Biochemist: This site mixes acidic and basic side chains with hydrophobic patches and loop backbone, so a binder has to satisfy opposite charges at close quarters. The target is a LuxR C-terminal-related transcriptional regulator from Actinomycetes: MRDRLAAADAIAPLSDRQREVLAALGHGASNHDIARQLHLTEGTVKQYVSGLMRDLGVTNRVRAALLAYQAGLTDIAHDNRDI

The starting antibody Fv is: VH: QVQLQESGAELVRPGASVKLSCKASGYTFTIYAMNWVKQRPGQGLEWIGNIYLLGGKANYNQKFKDKATLTVDKSSNTAYIQLSSPTSEDSAVYYCTRRGFNEAYWGQGTTLTVSA VL: DIQLTQSPALMSASPGEKVTMTCSASSSDHYAYWYQQKPRSSPKPWIYLDSKLASGVPARFSGSGSGTSYSLTISSMEAEDAATYYCQQEYRASWTFGGGTKLELK

Structure prediction before any mutation:
């Protein structure tokens, strides 16, 4: 519970686009899957993944996905066709 | 299906604090912050700041750190901007807005007039 | 800490003319977004990610750019295109708007 608030505060300085990509990483999506889901090129997705990892200070995509989960970014349906 | 409904026009005296609202429906608060933008008559757009509902902190344009306070009420899906010690320089239209990769939504704007 | 300079601040075009306006950034490789605004109306999303047209935007509009230089182009001016156009970039949570280009019908 306390870790969730700290994680949410850590992602608050990201852009909304960075958080869209981060949420998908937290669901285990590949760059190809993210590109399809968000209607982006894989090149654009790679840029956002690199940027958000730099901005979060994490060394790899698994750590970024864990932070997304801890923040609660994956707990609420944010996919485009849900409630 | 995202809709942003802003509060009505306000006329205030200098120094009388004012709080404007933006009620969101369809807003995905786990991902998107609510942004506030100021536009004075005949002038361009200025970003004031945003507030991310899951986090405890707002992000501010340095220019507005001592003027604006951004808050949210999660139970009503409403974002607020409070302007301290308004002057004629604060007379403007205030927009709430959020943006994703493929869409953006803007409120209709709230006109604030600070009478001289 | 991005600064955006739009050029020109004011321009006119006759129907059928090609229109190009620019947005110069103080730092490189941030995606540009464009908005159209008419008097007494909210800004409308116009172009995303340098070049992706928003829903309902006519095909005569295009966006391009890279590095520090971005542009919005109208291949053939129409009366309804008279408006003010703003470019915008973001860096992390922070947004910056350009000063706008007002496009008038000649």
């Amino acid at each position: 519970m306390r870790d969730r608030l700290a994680a949410a505060d850590a992602i608050a300085p990201l852009s909304d686009r960075q958080r869209e990509v981060l949420a998908a990483l937290g669901h285990g999506a590949s760059n190809h899957d993210i590109a399809r889901q968000l209607h982006l090129t894989e090149g654009t997705v790679k840029q956002y993944v690199s940027g958000l990892m730099r901005d979060l200070g994490v060394t790899n995509r698994v750590r970024a996905a864990l932070l997304a989960y801890q923040a609660g970014l994956t707990d609420i349906a944010h996919d485009n066709r849900d409630i | 299906q995202v809709q942003l409904q802003e509060s009505g026009a306000e006329l205030v005296r200098p120094g009388a604090s004012v709080k404007l609202s933006c009620k969101a429906s369809g807003y995905t608060f786990t991902i998107y912050a609510m942004n506030w933008v100021k536009q004075r008559p005949g002038q361009g757009l200025e970003w004031i700041g945003n507030i991310y509902l899951l986090g405890g902190k707002a992000n501010y344009n340095q220019k507005f750190k001592d003027k604006a306070t951004l808050t949210v009420d999660k139970s009503s899906n409403t974002a607020y901007i409070q302007l301290s010690s308004p002057t004629s320089e604060d007379s403007a239209v205030y927009y709430c807005t959020r943006r994703g990769f493929n869409e953006a939504y803007w409120g209709q704007g709230t006109t604030l007039t600070v009478s001289a | 800490d991005i600064q955006l300079t739009q050029s020109p601040a004011l321009m006119s075009a006759s129907p059928g003319e090609k229109v190009t306006m620019t947005c110069s950034a103080s730092s490189s490789d941030h995606y540009a977004y464009w908005y159209q605004q008419k008097p007494r109306s909210s800004p409308k999303p116009w172009i995303y990610l340098d070049s992706k047209l928003a829903s309902g935007v006519p095909a005569r509009f295009s966006g391009s750019g890279s590095g520090t230089s971005y542009s919005l182009t109208i291949s053939s001016m129409e009366a309804e295109d008279a408006a003010t156009y703003y470019c915008q970039q973001e860096y992390r949570a922070s947004w910056t708007f350009g000063g706008g280009t007002k496009l008038e019908l000649k």

Structural biologist: All the structures and outcomes here are computed, and none is measured. Numbering runs sequentially along each chain. HC and LC mark the antibody's heavy and light chains, and unprefixed residues belong to the target. Each round is compared with the template, the best design so far.

Biochemist: Is the first substitution, HC F29L, likely to harm binding?

Structural biologist: Yes, it is predicted to be very harmful, and no reliable complex emerges. HC F29, in CDR-H1, has no stable contact with the target, so contacts don't explain this. Its ring may support the loop's shape.

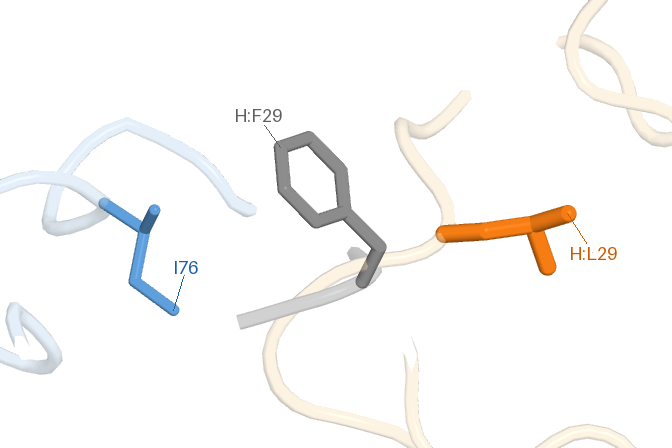
HC F29L near target I76, with the old side chain gray, the new one orange and target residues blue. Dashes in these pictures mark polar contacts in a single prediction; the discussion ignores those that don't recur across predictions.

Biochemist: Do HC Y52R, HC K57W and LC L49F together improve, impair or maintain binding?

Structural biologist: They likely impair it severely, leaving the placement uncertain. In the template, HC Y52 in CDR-H2 rests against I11, A12 and R19, while HC K57 only brushes D9 and LC L49 grazes L40 and Y48. No single substitution can be blamed.

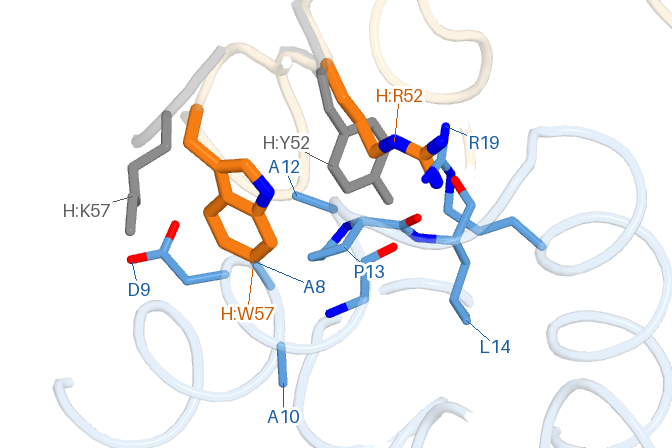
HC Y52R and HC K57W laid onto the earlier pose, near target D9, I11, A12 and R19.

Biochemist: Does HC I31E make the antibody less effective?

Structural biologist: Yes, far less in the prediction, with no dependable pose. HC I31 packs against R19, E20 and A23, and its backbone hydrogen-bonds to R19. Glutamate probably fits this snug spot poorly and brings negative charge close to E20.

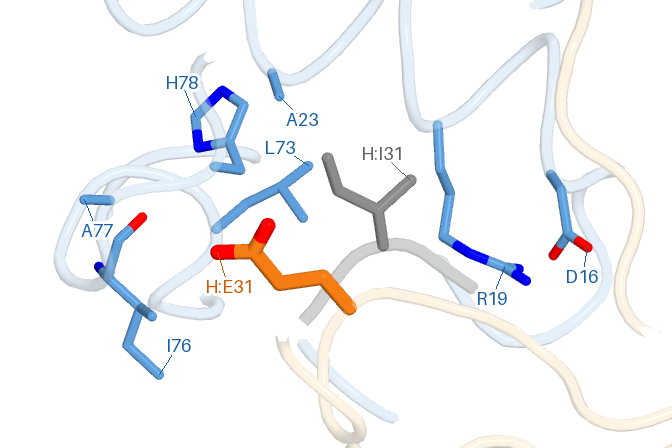
HC I31E laid onto the earlier pose, near target D16, R19 and A23.

Biochemist: Is HC Y32N likely to be harmful?

Structural biologist: Yes, the expected loss is large, and the complex is no longer well defined. HC Y32 lies against D16 and E20 and hydrogen-bonds to E20. Asparagine is polar too, but presumably lacks the reach and surface to do both jobs.

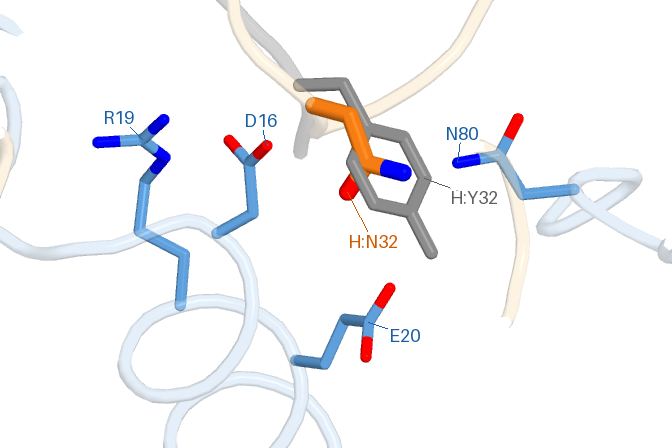
HC Y32N with target D16, R19 and E20.

Biochemist: What is your estimate for HC F101I?

Structural biologist: It likely impairs binding greatly, and no convincing pose remains. HC F101, in CDR-H3, nestles among R17, E20, V21, L38, L40 and Y48, with a backbone hydrogen bond to E20. A smaller, branched side chain probably cannot fill that pocket.

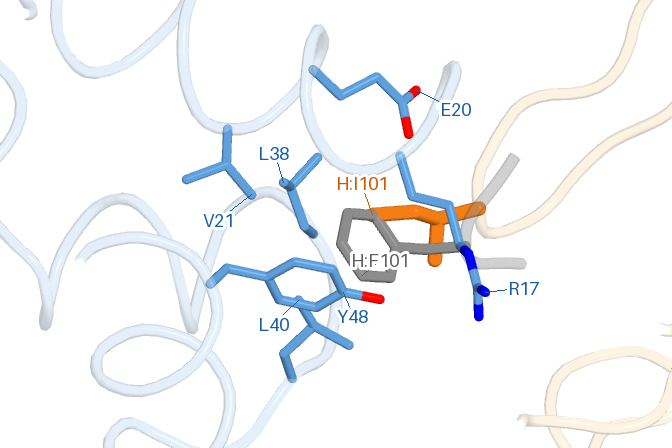
HC F101I among target R17, E20, V21, L38, L40 and Y48.

Biochemist: Does HC R99G leave it less effective?

Structural biologist: No, it is predicted to be more effective, and becomes the template. HC R99 packs against R17 and bonds to it through the backbone, but puts two positive charges side by side. The glycine backbone bonds to D16 instead, while LC Y33 and LC E90 gain packing on R17. An unfavorable approach of HC E103 to E20 also disappears. Less repulsion and crowding plausibly account for the gain.

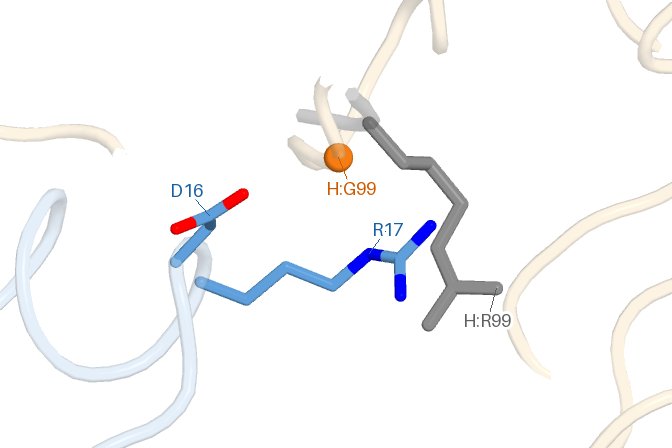
HC R99G beside target D16 and R17.

Biochemist: Are HC T28N, HC T30N and LC H30D likely to do harm?

Structural biologist: No, they are likely beneficial, and all three carry forward. The threonines only skim the target's C-terminal loop. Now HC N28 hydrogen-bonds to the backbone of G72, L73 and D75 and packs against H78, while HC N30 bonds to the G72 backbone and, through its own backbone, to R19. LC D30 forms a salt bridge with R17, where histidine had no lasting contact.

The pose shifts, pairing the HC G26 and HC Y27 backbones with H78, while HC G99 and HC G100 lose backbone bonds to D16 and R17. Asparagine's amide suits exposed backbone, but the credit belongs to the group.

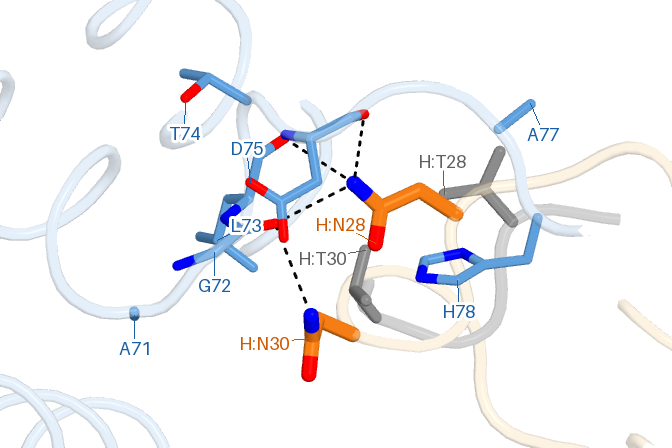
HC T28N and HC T30N alongside target G72, L73, D75 and H78.

Biochemist: How would you estimate HC G100E, HC F101Y and LC K52M?

Structural biologist: They likely impair binding badly, and the antibody finds no trustworthy placement. HC G100 lies just within reach of D16, R17 and E20, so glutamate could crowd two acids. Tyrosine adds a hydroxyl to the ring filling the pocket, and methionine replaces a lysine resting on H39. Any of these could contribute.

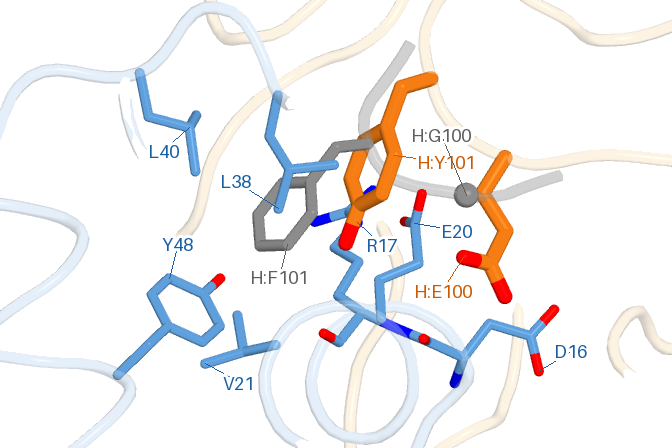
HC F101Y and HC G100E laid onto the earlier pose, near target D16, R17, E20 and L38.

Biochemist: Does HC G99N reduce its effectiveness?

Structural biologist: Yes, the modelled binding is weaker. The glycine by now only grazes D16, and asparagine merely brushes D16 and R17. Hydrogen bonds appear to the L38 and H39 backbones, but HC Y32 loses packing on D16 and LC Y31 on L40. With glycine ahead of both arginine and asparagine, this position seems to favor having no side chain.

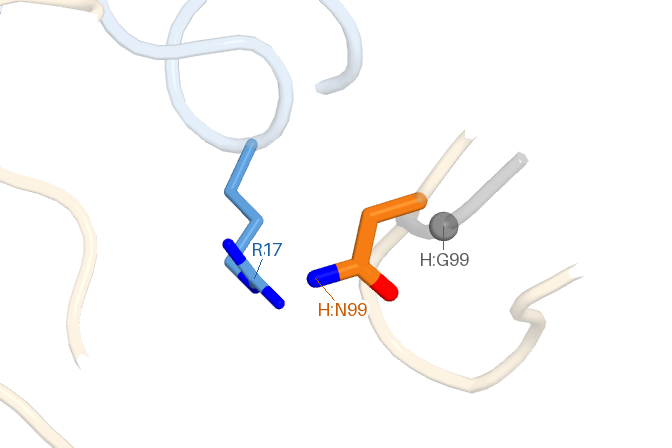
HC G99N next to target R17.

Biochemist: Would HC N30Y, HC G100P and LC Y33L be harmful?

Structural biologist: Yes, likely very harmful, with no credible pose. They remove the amide that bonds to G72, stiffen CDR-H3, and take away a tyrosine that packs against and hydrogen-bonds to R17. Their separate costs are unknown.

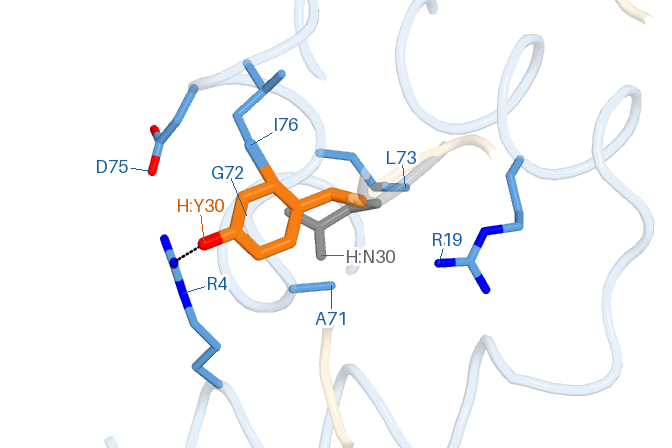
HC N30Y near target R19, G72 and L73.

Biochemist: Does HC G100L alone improve, impair or maintain binding?

Structural biologist: It likely impairs it sharply, and the pose becomes unreliable. The glycine's light contacts with D16, R17 and E20 don't explain so large an effect. There may be no room for a side chain, or the loop may need glycine's flexibility. Either would fit the glutamate and proline variants too.

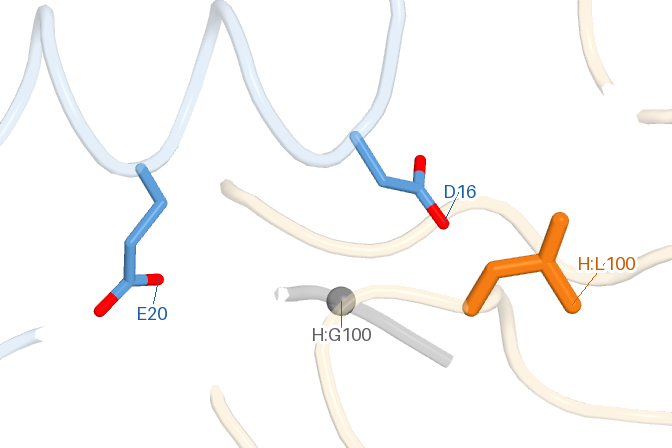
HC G100L beside target D16 and E20.

Biochemist: Does HC I31L make it less effective?

Structural biologist: Yes, the prediction is much worse. In this template, isoleucine packs against R19, E20, A23 and L73. Leucine keeps R19 and L73 and adds a backbone bond to R19, but loses E20 and A23. The HC Y27 and HC F29 backbones also lose bonds to H78. Since glutamate fares badly too, isoleucine's particular shape appears to matter.

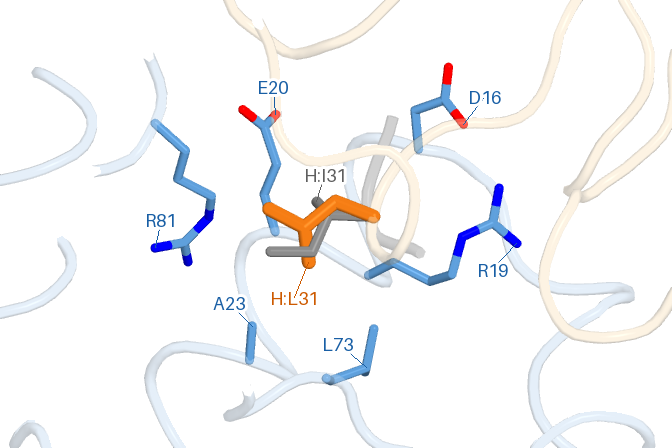
HC I31L with target R19, E20, A23 and L73.

Biochemist: Is HC F101I likely to be harmful on the present template?

Structural biologist: Yes, again the predicted harm is large, though this time there is a pose to inspect. Isoleucine retains R17, E20, L40 and Y48 but no longer packs against V21 or L38. Despite new hydrogen bonds nearby, HC G26 and HC Y27 lose theirs to H78. That supports the idea of an underfilled pocket.

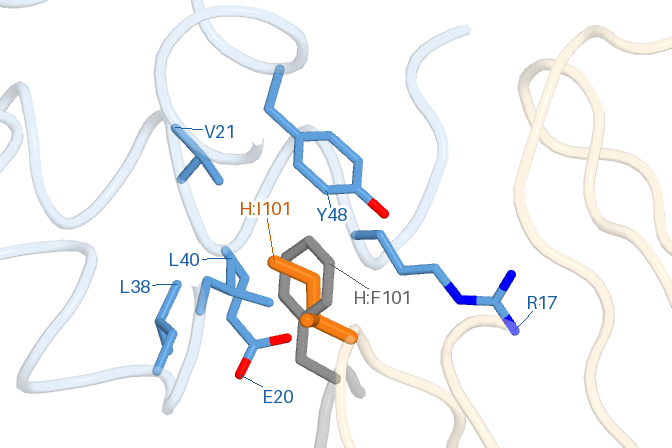
HC F101I surrounded by target R17, E20, V21, L38, L40 and Y48.

Biochemist: And your estimate for HC Y27R, HC F101Y and LC L49I?

Structural biologist: They likely impair binding heavily, and the pose moves. HC R27 only skims H78 and N80, without the former backbone bonds. HC Y101 touches E20, L38 and N80, giving up R17, V21, L40 and Y48, and LC I49 packs against H39 where leucine met L40. The pocket may tolerate a hydroxyl poorly, but tyrosine is not isolated here.

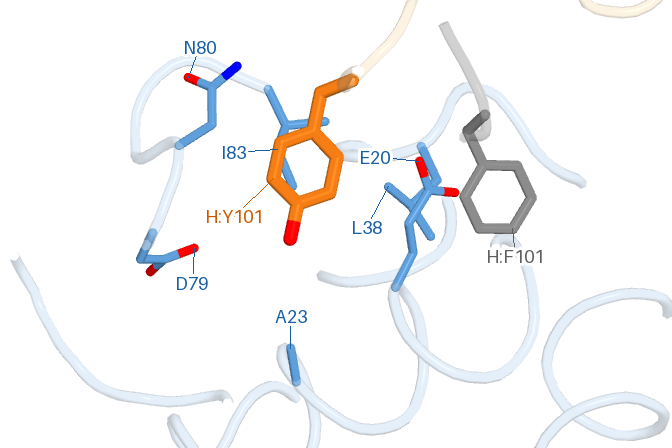
HC F101Y with the old binder laid onto the new pose, near target E20, L38 and N80.

Biochemist: Do HC N30S, HC I31N and HC F101Q make it less effective?

Structural biologist: Yes, far less by prediction, with no settled pose. Serine shortens the side chain reaching G72, and polar amides replace the hydrophobic groups facing A23 and V21. Lost packing is a plausible cause, though the three effects cannot be separated.

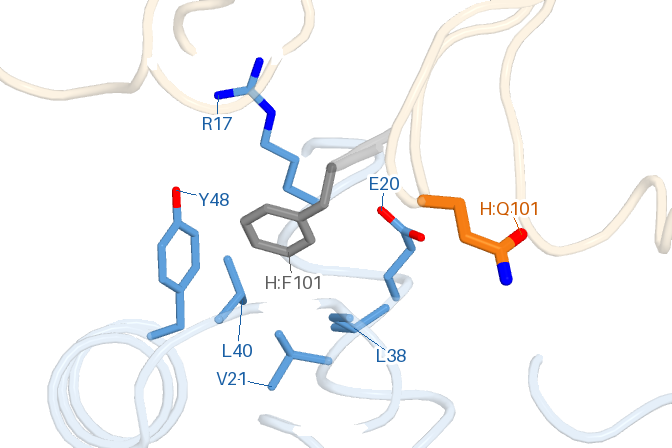
HC F101Q laid onto the earlier pose, among target V21, L38, L40 and Y48.

Biochemist: Is HC N102M likely to hurt?

Structural biologist: Yes, it is likely harmful. Asparagine lightly touches Q37, L38 and H39, and methionine packs more fully against the last two. However, HC S25 loses N80, and HC G26 and HC Y27 lose bonds to H78. The local gain seems to come at the expense of CDR-H1.

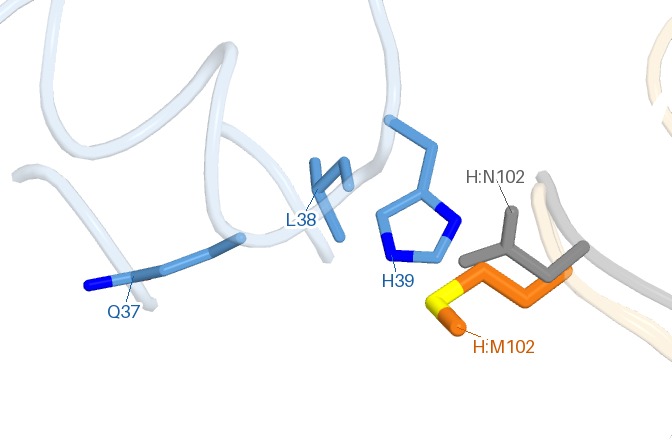
HC N102M beside target Q37, L38 and H39.

Biochemist: Do HC N28T, HC N30T and LC D30G improve, impair or maintain binding?

Structural biologist: They likely impair it. The threonines lose the asparagines' hydrogen bonds to the C-terminal loop, glycine loses the R17 salt bridge, and the backbone pairing with H78 goes too. This supports the value of the three template residues as a set, without ranking them.

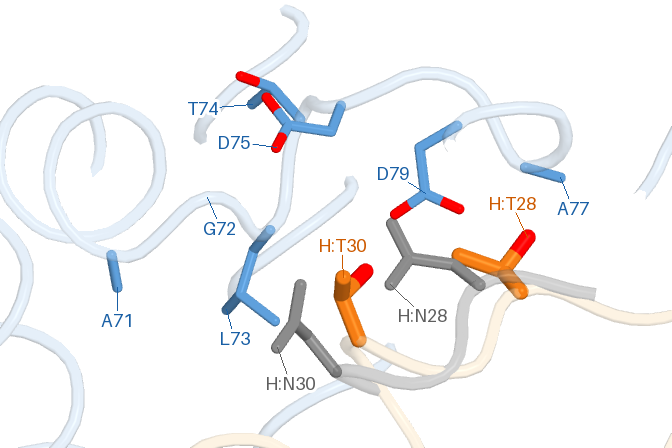
HC N28T and HC N30T near target G72, L73, D75 and D79.

Biochemist: Does HC Y52R alone make it less effective?

Structural biologist: No, it is predicted to be more effective, and it is kept. Tyrosine hydrogen-bonds to D16 and R19 and packs against R19. Arginine retains that packing and forms a salt bridge with D16, which apparently outweighs the like charge of R19. Its poor showing in round two may reflect the accompanying substitutions or the earlier template.

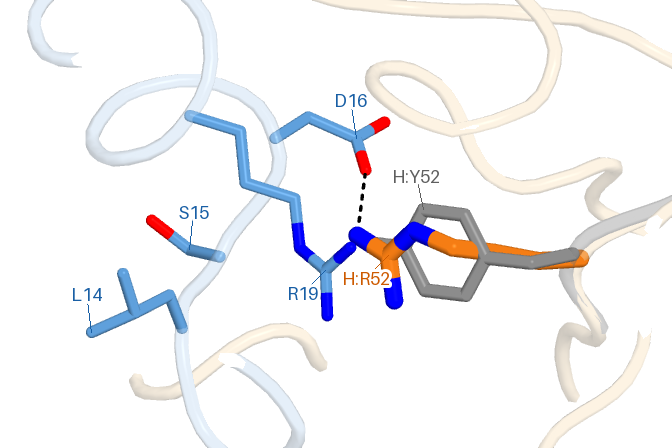
HC Y52R with target D16 and R19.

Biochemist: Which design is best overall?

Structural biologist: The one carrying HC T28N, HC T30N, HC Y52R, HC R99G and LC H30D. It is predicted to bind far better than the start, with a confidently modelled interface: VH: QVQLQESGAELVRPGASVKLSCKASGYNFNIYAMNWVKQRPGQGLEWIGNIRLLGGKANYNQKFKDKATLTVDKSSNTAYIQLSSPTSEDSAVYYCTRGGFNEAYWGQGTTLTVSA VL: DIQLTQSPALMSASPGEKVTMTCSASSSDDYAYWYQQKPRSSPKPWIYLDSKLASGVPARFSGSGSGTSYSLTISSMEAEDAATYYCQQEYRASWTFGGGTKLELK

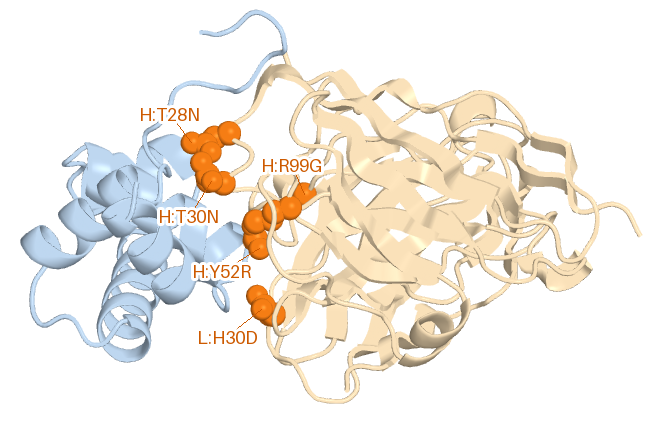
The whole final complex, with the target pale blue, the binder pale orange and side chains that differ from the start as orange spheres.

Biochemist: So what does this target want from a binder?

Structural biologist: The predictions favor phenylalanine at HC 101 in the pocket lined by V21, L38, L40 and Y48, isoleucine at HC 31 against A23 and L73, and tyrosine at HC 32 over D16 and E20. They favor matched charges: HC R52 for D16, and LC D30 and LC E90 for R17, helped by LC Y33. The C-terminal loop appears to suit hydrogen bonding, from asparagines at HC 28 and 30 and from the CDR-H1 backbone to H78.

They argue against side chains at HC 99 and 100, especially a positive charge beside R17, and against replacing HC F29. They also disfavor seemingly conservative hydrophobic swaps at HC 31 and 101, and extra bulk at HC 102 that costs the hold on H78.